Stepwise substitutions in a nanobody directed at an Hpt domain protein

The starting design is a 114-residue nanobody (VHH) modeled against a largely helical face of an Hpt domain protein from Roseimaritima. All structures and outcomes described here are computed predictions, and none has been checked by experiment.

Target sequence: MNEHQKNRFSAALRRLAGDTDLLCCMASMVASDAEEVLAKLTRAIEAGDTASVSVTAHQLKGMLSTFETDSPVTELQELIDAARRHDAEATREQFQSLEPQLSELLAEISALQQRV

Starting design: DVQLQESGGGLVQAGGSLRLSCAASGSTSSIRVMGWWRQAPGKEREFVARIFRDGSKYLADSVKGRFTISIDSAENTLALQMNRLKPEDTAVYYCFAASYPPYWGQGTQVTVSS

Folding the sequences together gives this model.
């Protein structure tokens, strides 16, 4: 990890006992798994399946929360709450707004796995 | 959620052996890596050993040849066999599971007397 990445993810490093190899390992896991989880969430949103939206959004929040505890991860909780209320229209609107920010965070996490 | 329960710590004389266990329960299907870290009084927590779902194993240089890590995949039970123990191995040993989110165990004390 370079100094910029260490500063960006300093809180995440502290949560992992300062172990940079462990953080990069976790980043590789997220990069490997996130595509499938996002696909499941997208399908659940499109189907109006708010039970599946709630479960899948919670999974994604768990994956990202190692690396980020603020936005866009806080907005995933709003998505989960709307799904728990069975408000399919709200989940569609919130996800459409949130998805670019999630993609950006995932790209930052993915860059950690590319250490040689 | 994942729950980790460590066992097997205790007091042993230098040159002796201990076997630590860590049982994972709950939502364990997402666990990709398990391992052991240790923390001696006044020191930072340090890596000891980890094992990946594919069976790959990594051990710290200070314990290679003396410690063996293994996992019983059917029960999600991680083990650390510690042989030829030295006083400098004295620490609280923490189990760790890399899941979403990750989890640390509560720790088990290992004390090696000279």
């Amino acid at each position: 990890m370079n100094e910029h990445q260490k500063n960006r993810f300093s809180a995440a490093l502290r949560r992992l006992a300062g172990d940079t190899d462990l953080l990069c390992c976790m980043a590789s896991m997220v990069a490997s798994d996130a595509e499938e989880v996002l696909a499941k969430l997208t399908r659940a949103i499109e189907a109006g399946d708010t039970a599946s939206v709630s479960v899948t959004a919670h999974q994604l929040k768990g994956m990202l929360s190692t690396f980020e505890t603020d936005s866009p991860v806080t907005e995933l909780q709003e998505l989960i709450d709307a799904a728990r209320r069975h408000d399919a229209e709200a989940t569609r609107e919130q996800f459409q707004s949130l998805e670019p920010q999630l993609s950006e965070l995932l790209a930052e996490i993915s860059a950690l796995q590319q250490r040689v | 959620d994942v729950q980790l329960q460590e066992s097997g710590g205790g007091l042993v004389q230098a040159g002796g052996s201990l076997r630590l266990s860590c049982a994972a329960s709950g939502s364990t299907s997402s666990i990709r890596v398990m391992g052991w870290w240790r923390q001696a009084p006044g020191k930072e927590r340090e890596f000891v050993a980890r094992i990946f779902r594919d069976g790959s194993k990594y051990l710290a240089d200070s314990v290679k040849g003396r410690f063996t890590i293994s996992i019983d995949s059917a029960e999600n039970t991680l083990a650390l066999q510690m042989n030829r123990l030295k006083p400098e191995d004295t620490a609280v040993y923490y189990c760790f599971a890399a899941s979403y989110p990750p989890y640390w165990g509560q720790g088990t004390q290992v004390t090696v007397s000279s």

Numbering is sequential along each chain and follows no antibody scheme. In the binder's CDR3, Y100 lies against target M29, V30, D33, G62 and M63, hydrogen bonding to D33 and to the backbone of M29 and V30. Binder F96 rests on target L16 and L22, A98 on M29, and P102 on M26. Salt bridges join CDR1 R32 to target D33 and CDR2 R50 to target D19, while framework residues W37, R45 and W104 meet the target loop around A17 and D19. Each step modifies the parent sequence, meaning the best design up to that point.

In step 1, the binder with Y100S+P101I is a stronger predicted hit than the starting design. Serine keeps the hydrogen bond to target D33 and most of tyrosine's packing, while isoleucine reaches target Q59 and M63 where proline hardly touched the surface. The new packing may outweigh the loss of binder R32's salt bridge, although neither substitution is isolated. Both are carried forward.

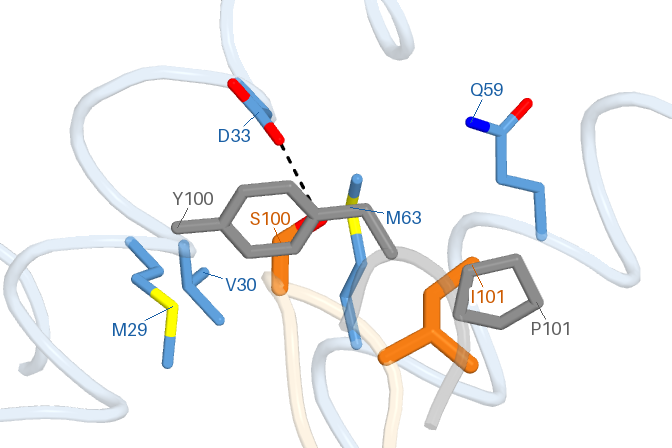
Y100S+P101I with the old binder laid onto the new pose, showing old side chains in gray, new ones in orange and target M29, V30, D33, Q59 and M63 in blue. Throughout, dashed lines are the polar contacts of just the one model drawn; the text follows the consensus of the predictions, so the two can differ.

On the matter of R32S+F52L, step 2, predicted binding suffers greatly. Serine still touches target M29, but leucine only grazes L22, where phenylalanine covered target D21, L22 and C25. That lost coverage or the missing arginine charge could contribute. The parent sequence is retained.

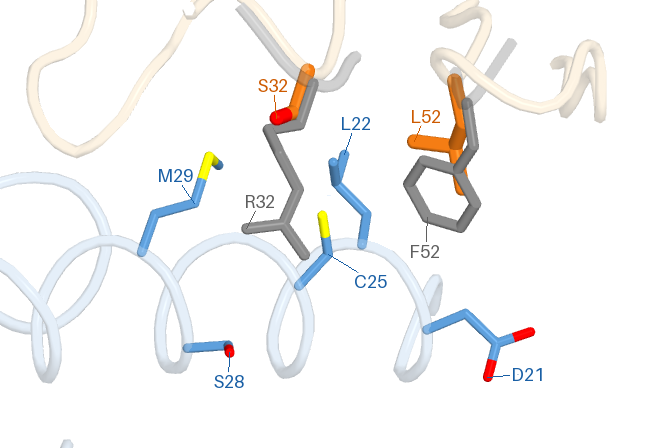
R32S+F52L with target D21, L22, C25, S28 and M29.

What is modeled in step 3 is Y58N+I101N, and it appears to leave binding about the same. N58 replaces packing against target D19 with a hydrogen bond, and N101 bonds to the backbone of target Q59 while lying against G62 and M63. Polar contacts may compensate for the nonpolar surface removed. Neither substitution is kept.

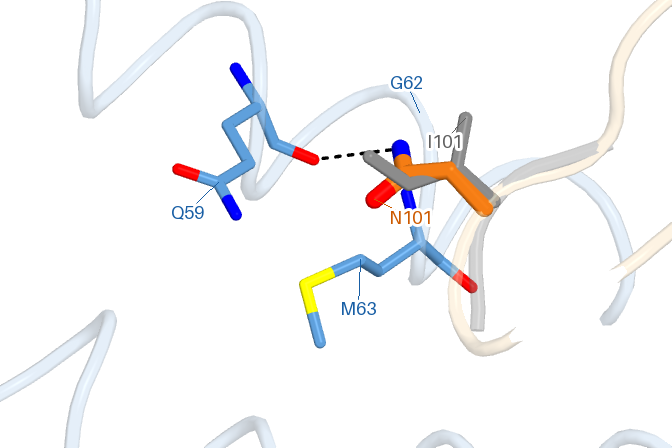
I101N with target Q59, G62 and M63.

Of the parent sequence and the F52H+P102L variant of step 4, the better predicted binder is the variant. Leucine packs against target M26, which proline only brushes in the parent, and binder R45 gains a hydrogen bond to the backbone of target R15. Histidine gives up phenylalanine's packing on target D21, L22 and C25, so that loss alone is unlikely to explain step 2. Both substitutions enter the parent sequence.

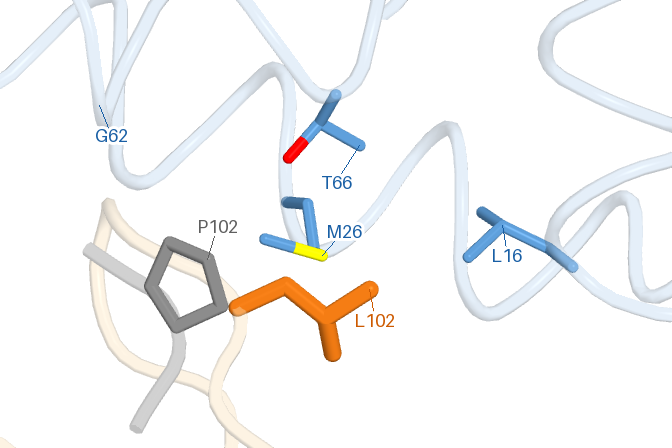
P102L with target L16, M26, G62 and T66.

Introduce S99A+I101R in step 5, and the result is a large decline in predicted binding. Position 99 stays at the margin of the interface, but arginine loses isoleucine's contact with target M63, and binder S100 loses its bond to target D33. A long, charged side chain may unsettle this part of the loop. The pair is discarded.

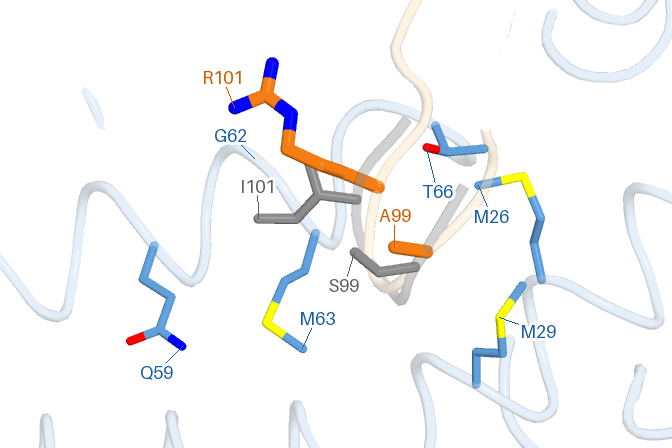
S99A+I101R with target M26, M29, Q59, G62, M63 and T66.

In step 6, the binder with R50N+S100F is a far weaker predicted hit than the parent sequence, which stands. The variant cannot be placed reliably, so its contacts are unknown. It does lack both the charge that paired with target D19 and the hydroxyl suited to target D33.

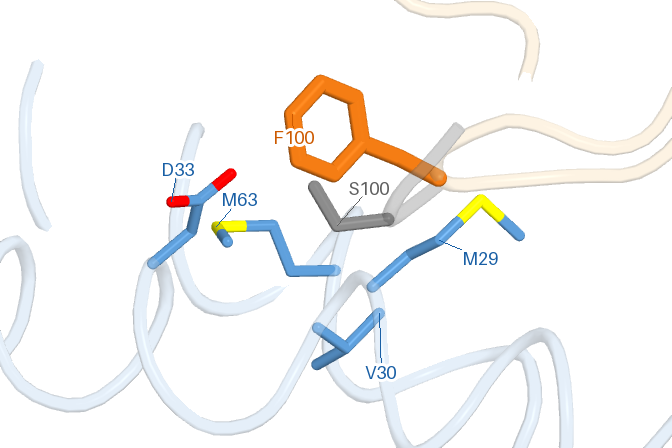
S100F with target M29, V30, D33 and M63.

With V33I+S99G, step 7, predicted binding improves. Binder I33 rests on target L22 as valine did, and glycine, like serine, makes little contact. Next to it, S100 trades packing on target M29 for a hydrogen bond to that residue's backbone, perhaps because glycine lets the loop adjust. Both substitutions are carried forward, with their separate contributions unresolved.

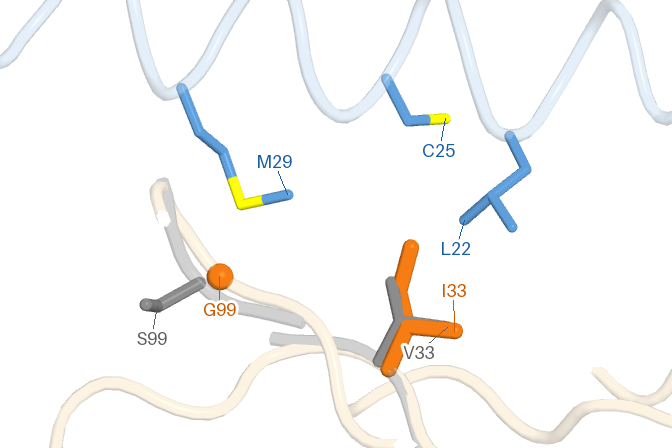
V33I+S99G with target L22, C25 and M29.

Step 8 models A98P+L102N, which appears to impair binding severely. Proline keeps alanine's contact with target M26, but asparagine leaves M26 to bond with target T66. Binder R45 also loses its backbone bond, and S100 parts from target M63. Lost nonpolar packing or a stiffer loop could be responsible, and the pair is dropped.

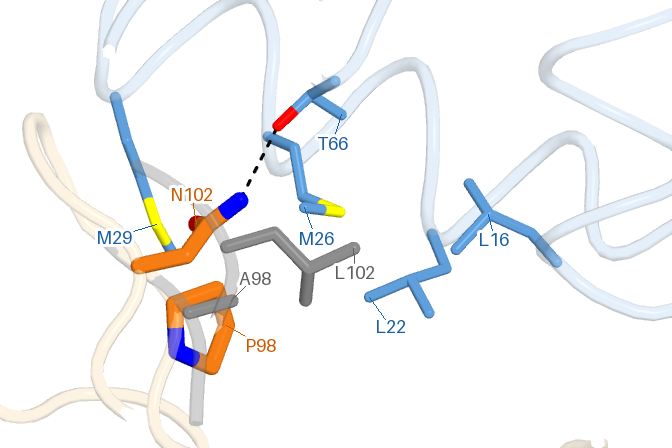
A98P+L102N with target L16, L22, M26, M29 and T66.

Between the parent sequence and the R32F+I33L variant of step 9, the better predicted binder is by far the parent. The original residues lie against target M29 and L22, but no trustworthy arrangement emerges for their replacements, so contacts cannot explain the decline.

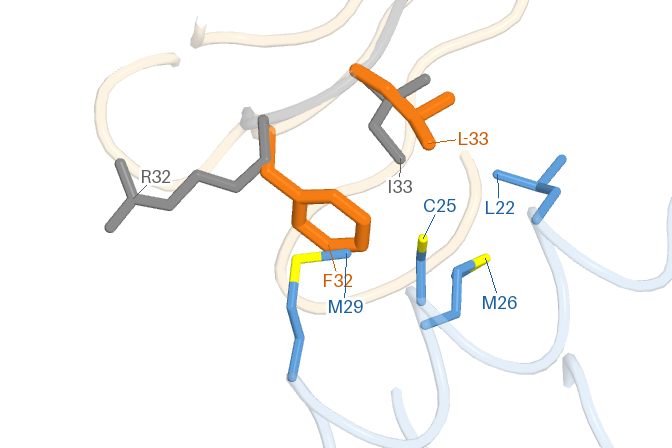
R32F+I33L laid onto the earlier design's pose, with target L22, C25, M26 and M29.

Introduce G99S+S100T in step 10, and predicted binding declines. Position 99 remains peripheral. Threonine packs on target M29, V30, D33 and M63 but lacks serine's hydrogen bonds to D33 and the M29 backbone. Its added methyl group, or the loss of glycine, may disturb the bonding geometry. The parent sequence is unchanged.

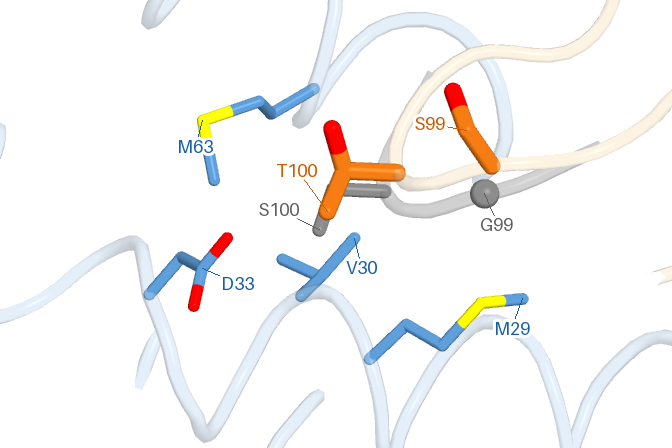
G99S+S100T with target M29, V30, D33 and M63.

In step 11, the binder with I33V+L102E is a weaker predicted hit than the parent sequence and is set aside. Valine still meets target L22. Glutamate keeps contact with target M26 and adds a salt bridge to R15 and a hydrogen bond to T66, while binder R45 loses its backbone bond. The new polar contacts may not repay the cost of partly burying a charge.

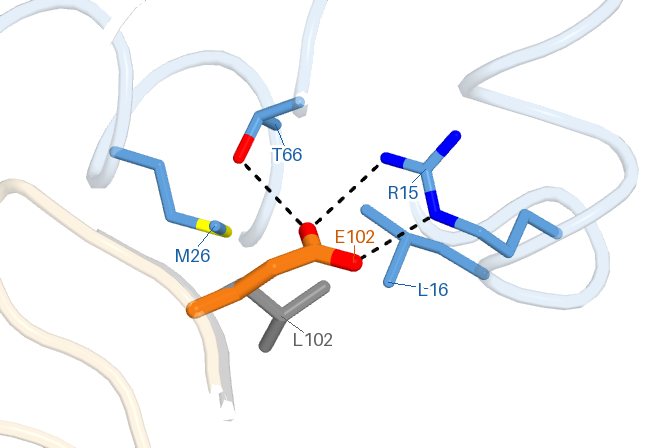
L102E with target R15, L16, M26 and T66.

As for I101V+L102K, step 12, predicted binding suffers heavily. The shorter valine retains target M63 but loses G62. Lysine lies along target M26 and T66, and binder R45 again loses its bond to target R15. A positive charge in the neighborhood of R15 may be unfavorable. Neither substitution is kept.

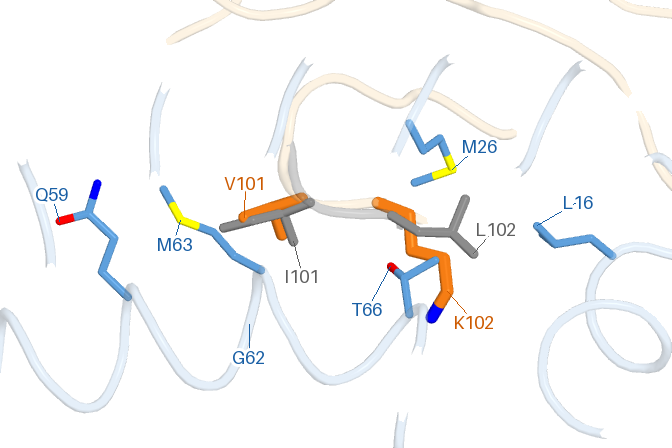
I101V+L102K with target L16, M26, Q59, G62, M63 and T66.

What is modeled in step 13 is A98V+G99V, and it appears to weaken binding greatly. V98 still meets target M26 and V99 makes little contact, yet binder S100 loses its hydrogen bonds and its packing on target M63. Branched side chains here probably reshape the loop. The parent sequence stands.

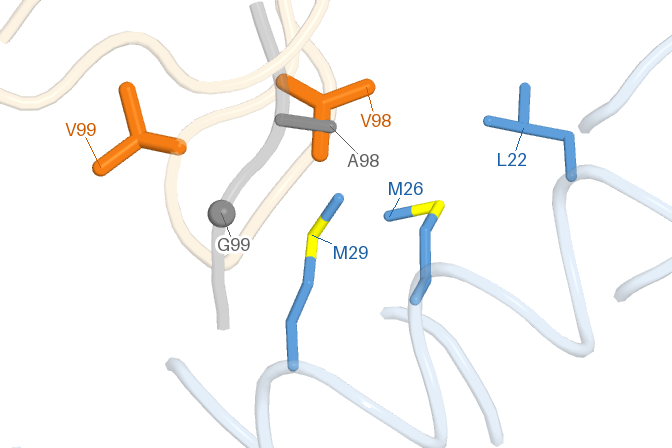
A98V+G99V with target L22, M26 and M29.

Of the parent sequence and the S100I+I101W variant of step 14, the parent is predicted to bind far better. Isoleucine touches target M29 and M63 but forfeits serine's hydrogen bonds, and tryptophan keeps target G62 while losing M63. The added bulk seems to fit poorly.

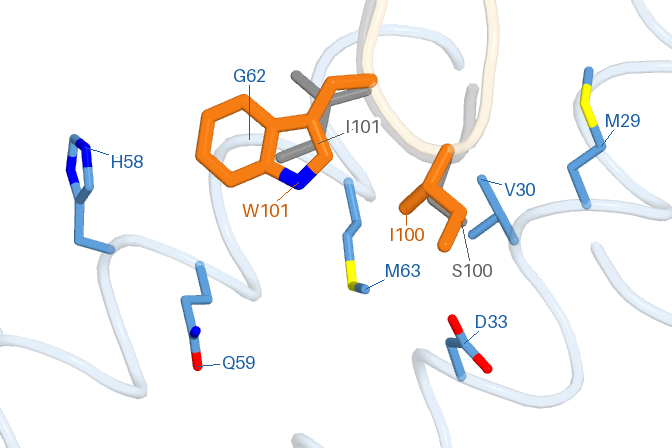
S100I+I101W with target M29, V30, D33, H58, Q59, G62 and M63.

Introduce G99S+L102F in step 15, and what follows is a steep fall in predicted binding. Serine stays marginal, whereas phenylalanine spreads beyond target M26 to L16, L22 and T66. Binder R45 and S100 both lose their bonds to the target backbone, suggesting that broader packing cannot make up for them. The pair is rejected.

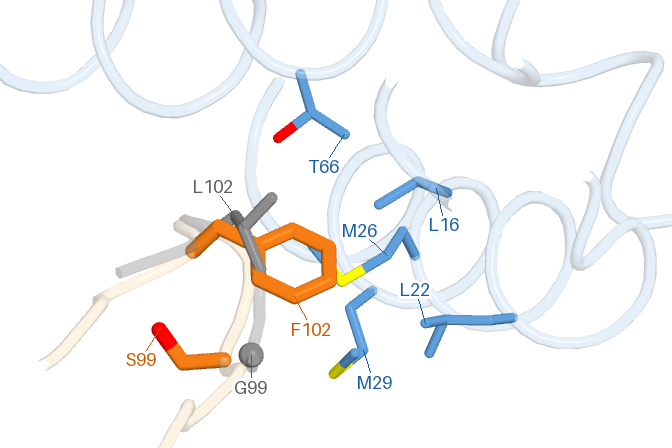
G99S+L102F with target L16, L22, M26, M29 and T66.

In step 16, the binder with A98V+S100D is a much weaker predicted hit than the parent sequence, which is retained. Its placement is too uncertain to assign contacts. Aspartate would bring a negative charge to where serine bonded with target D33, so repulsion is plausible, although valine beside target M26 may also contribute.

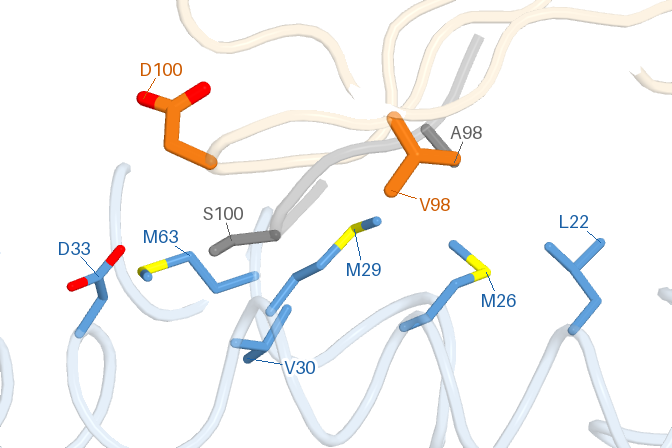
A98V+S100D with target L22, M26, M29, V30, D33 and M63.

On the matter of R32K+L102I, step 17, predicted binding suffers greatly. These conservative replacements preserve their contacts with target M29 and M26, so local packing offers no explanation. Elsewhere, binder I33 and F96 leave target L22 and binder R45 loses its backbone bond, which suggests a shift in seating. Neither substitution is adopted.

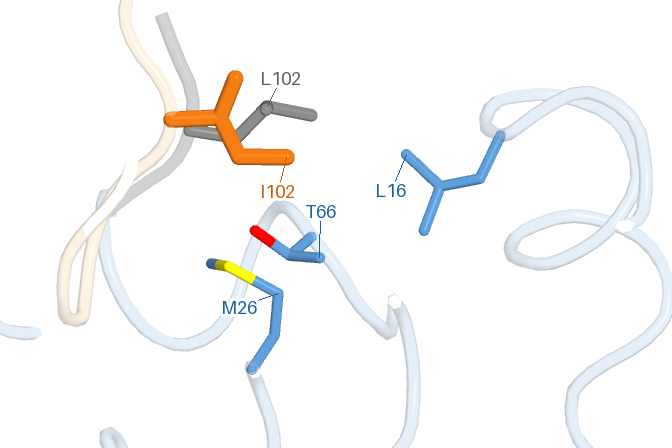
L102I with target L16, M26 and T66.

Step 18 models F96W+I101L, which appears to impair binding sharply. Tryptophan still meets target L22, and leucine still meets target G62 and M63. However, binder I33 loses L22, and R45 and S100 lose their bonds to the target backbone. The altered side-chain shapes may displace the surrounding interface, and the parent sequence stands.

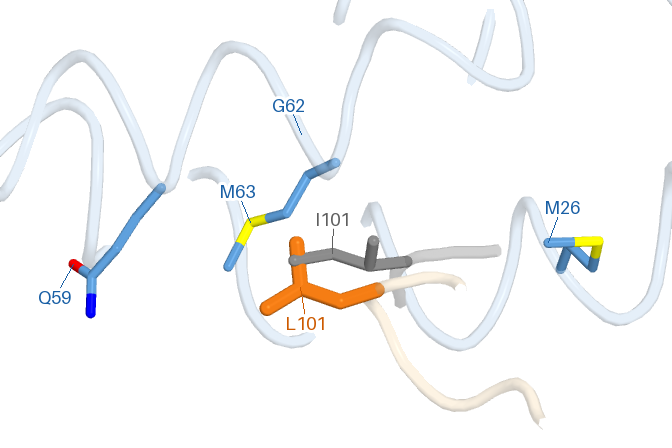
I101L with target M26, Q59, G62 and M63.

The best design overall is that of step 7, carrying V33I+F52H+S99G+Y100S+P101I+P102L. It is predicted to bind far better than the starting design, and its interface is modeled with confidence.

Final design: DVQLQESGGGLVQAGGSLRLSCAASGSTSSIRIMGWWRQAPGKEREFVARIHRDGSKYLADSVKGRFTISIDSAENTLALQMNRLKPEDTAVYYCFAAGSILYWGQGTQVTVSS

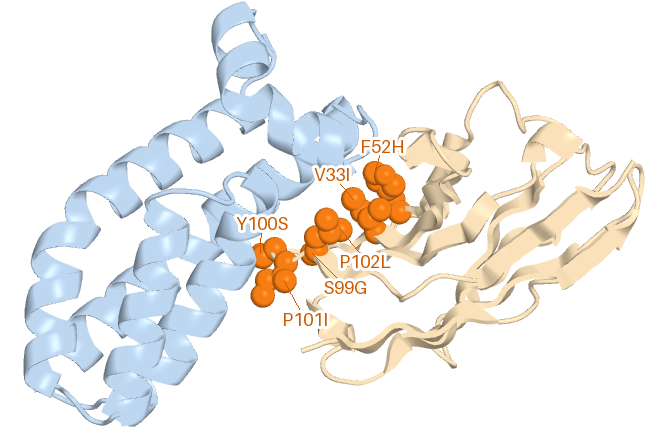
The final complex, with the target in pale blue, the binder in pale orange and side chains that differ from the start as orange spheres.

Against this target, the predictions favor moderate nonpolar packing held in register by well-placed polar contacts. In CDR3, they favor a small serine at 100, bonding to target D33 and the M29 backbone, preceded by alanine at 98 and glycine at 99. Isoleucine at 101 suits target G62 and M63, although asparagine is tolerated alongside Y58N, and leucine at 102 suits target M26. Around this loop, binder I33 and F96 cover target L22, W37 covers L16 and R32 lies on M29, while binder R50 pairs with target D19 and R45 bonds to the R15 backbone.

Because substitutions come in pairs, preferences at single positions remain inferences. The predictions disfavor variants with branched or rigid residues at 98 and 99, larger or acidic residues at 100, arginine or tryptophan at 101, polar, charged or aromatic residues at 102, or replacements of R32 or R50. Even conservative exchanges fare poorly when the backbone bonds made by R45 or S100 disappear, so the predictions favor preserving those bonds over adding contact area.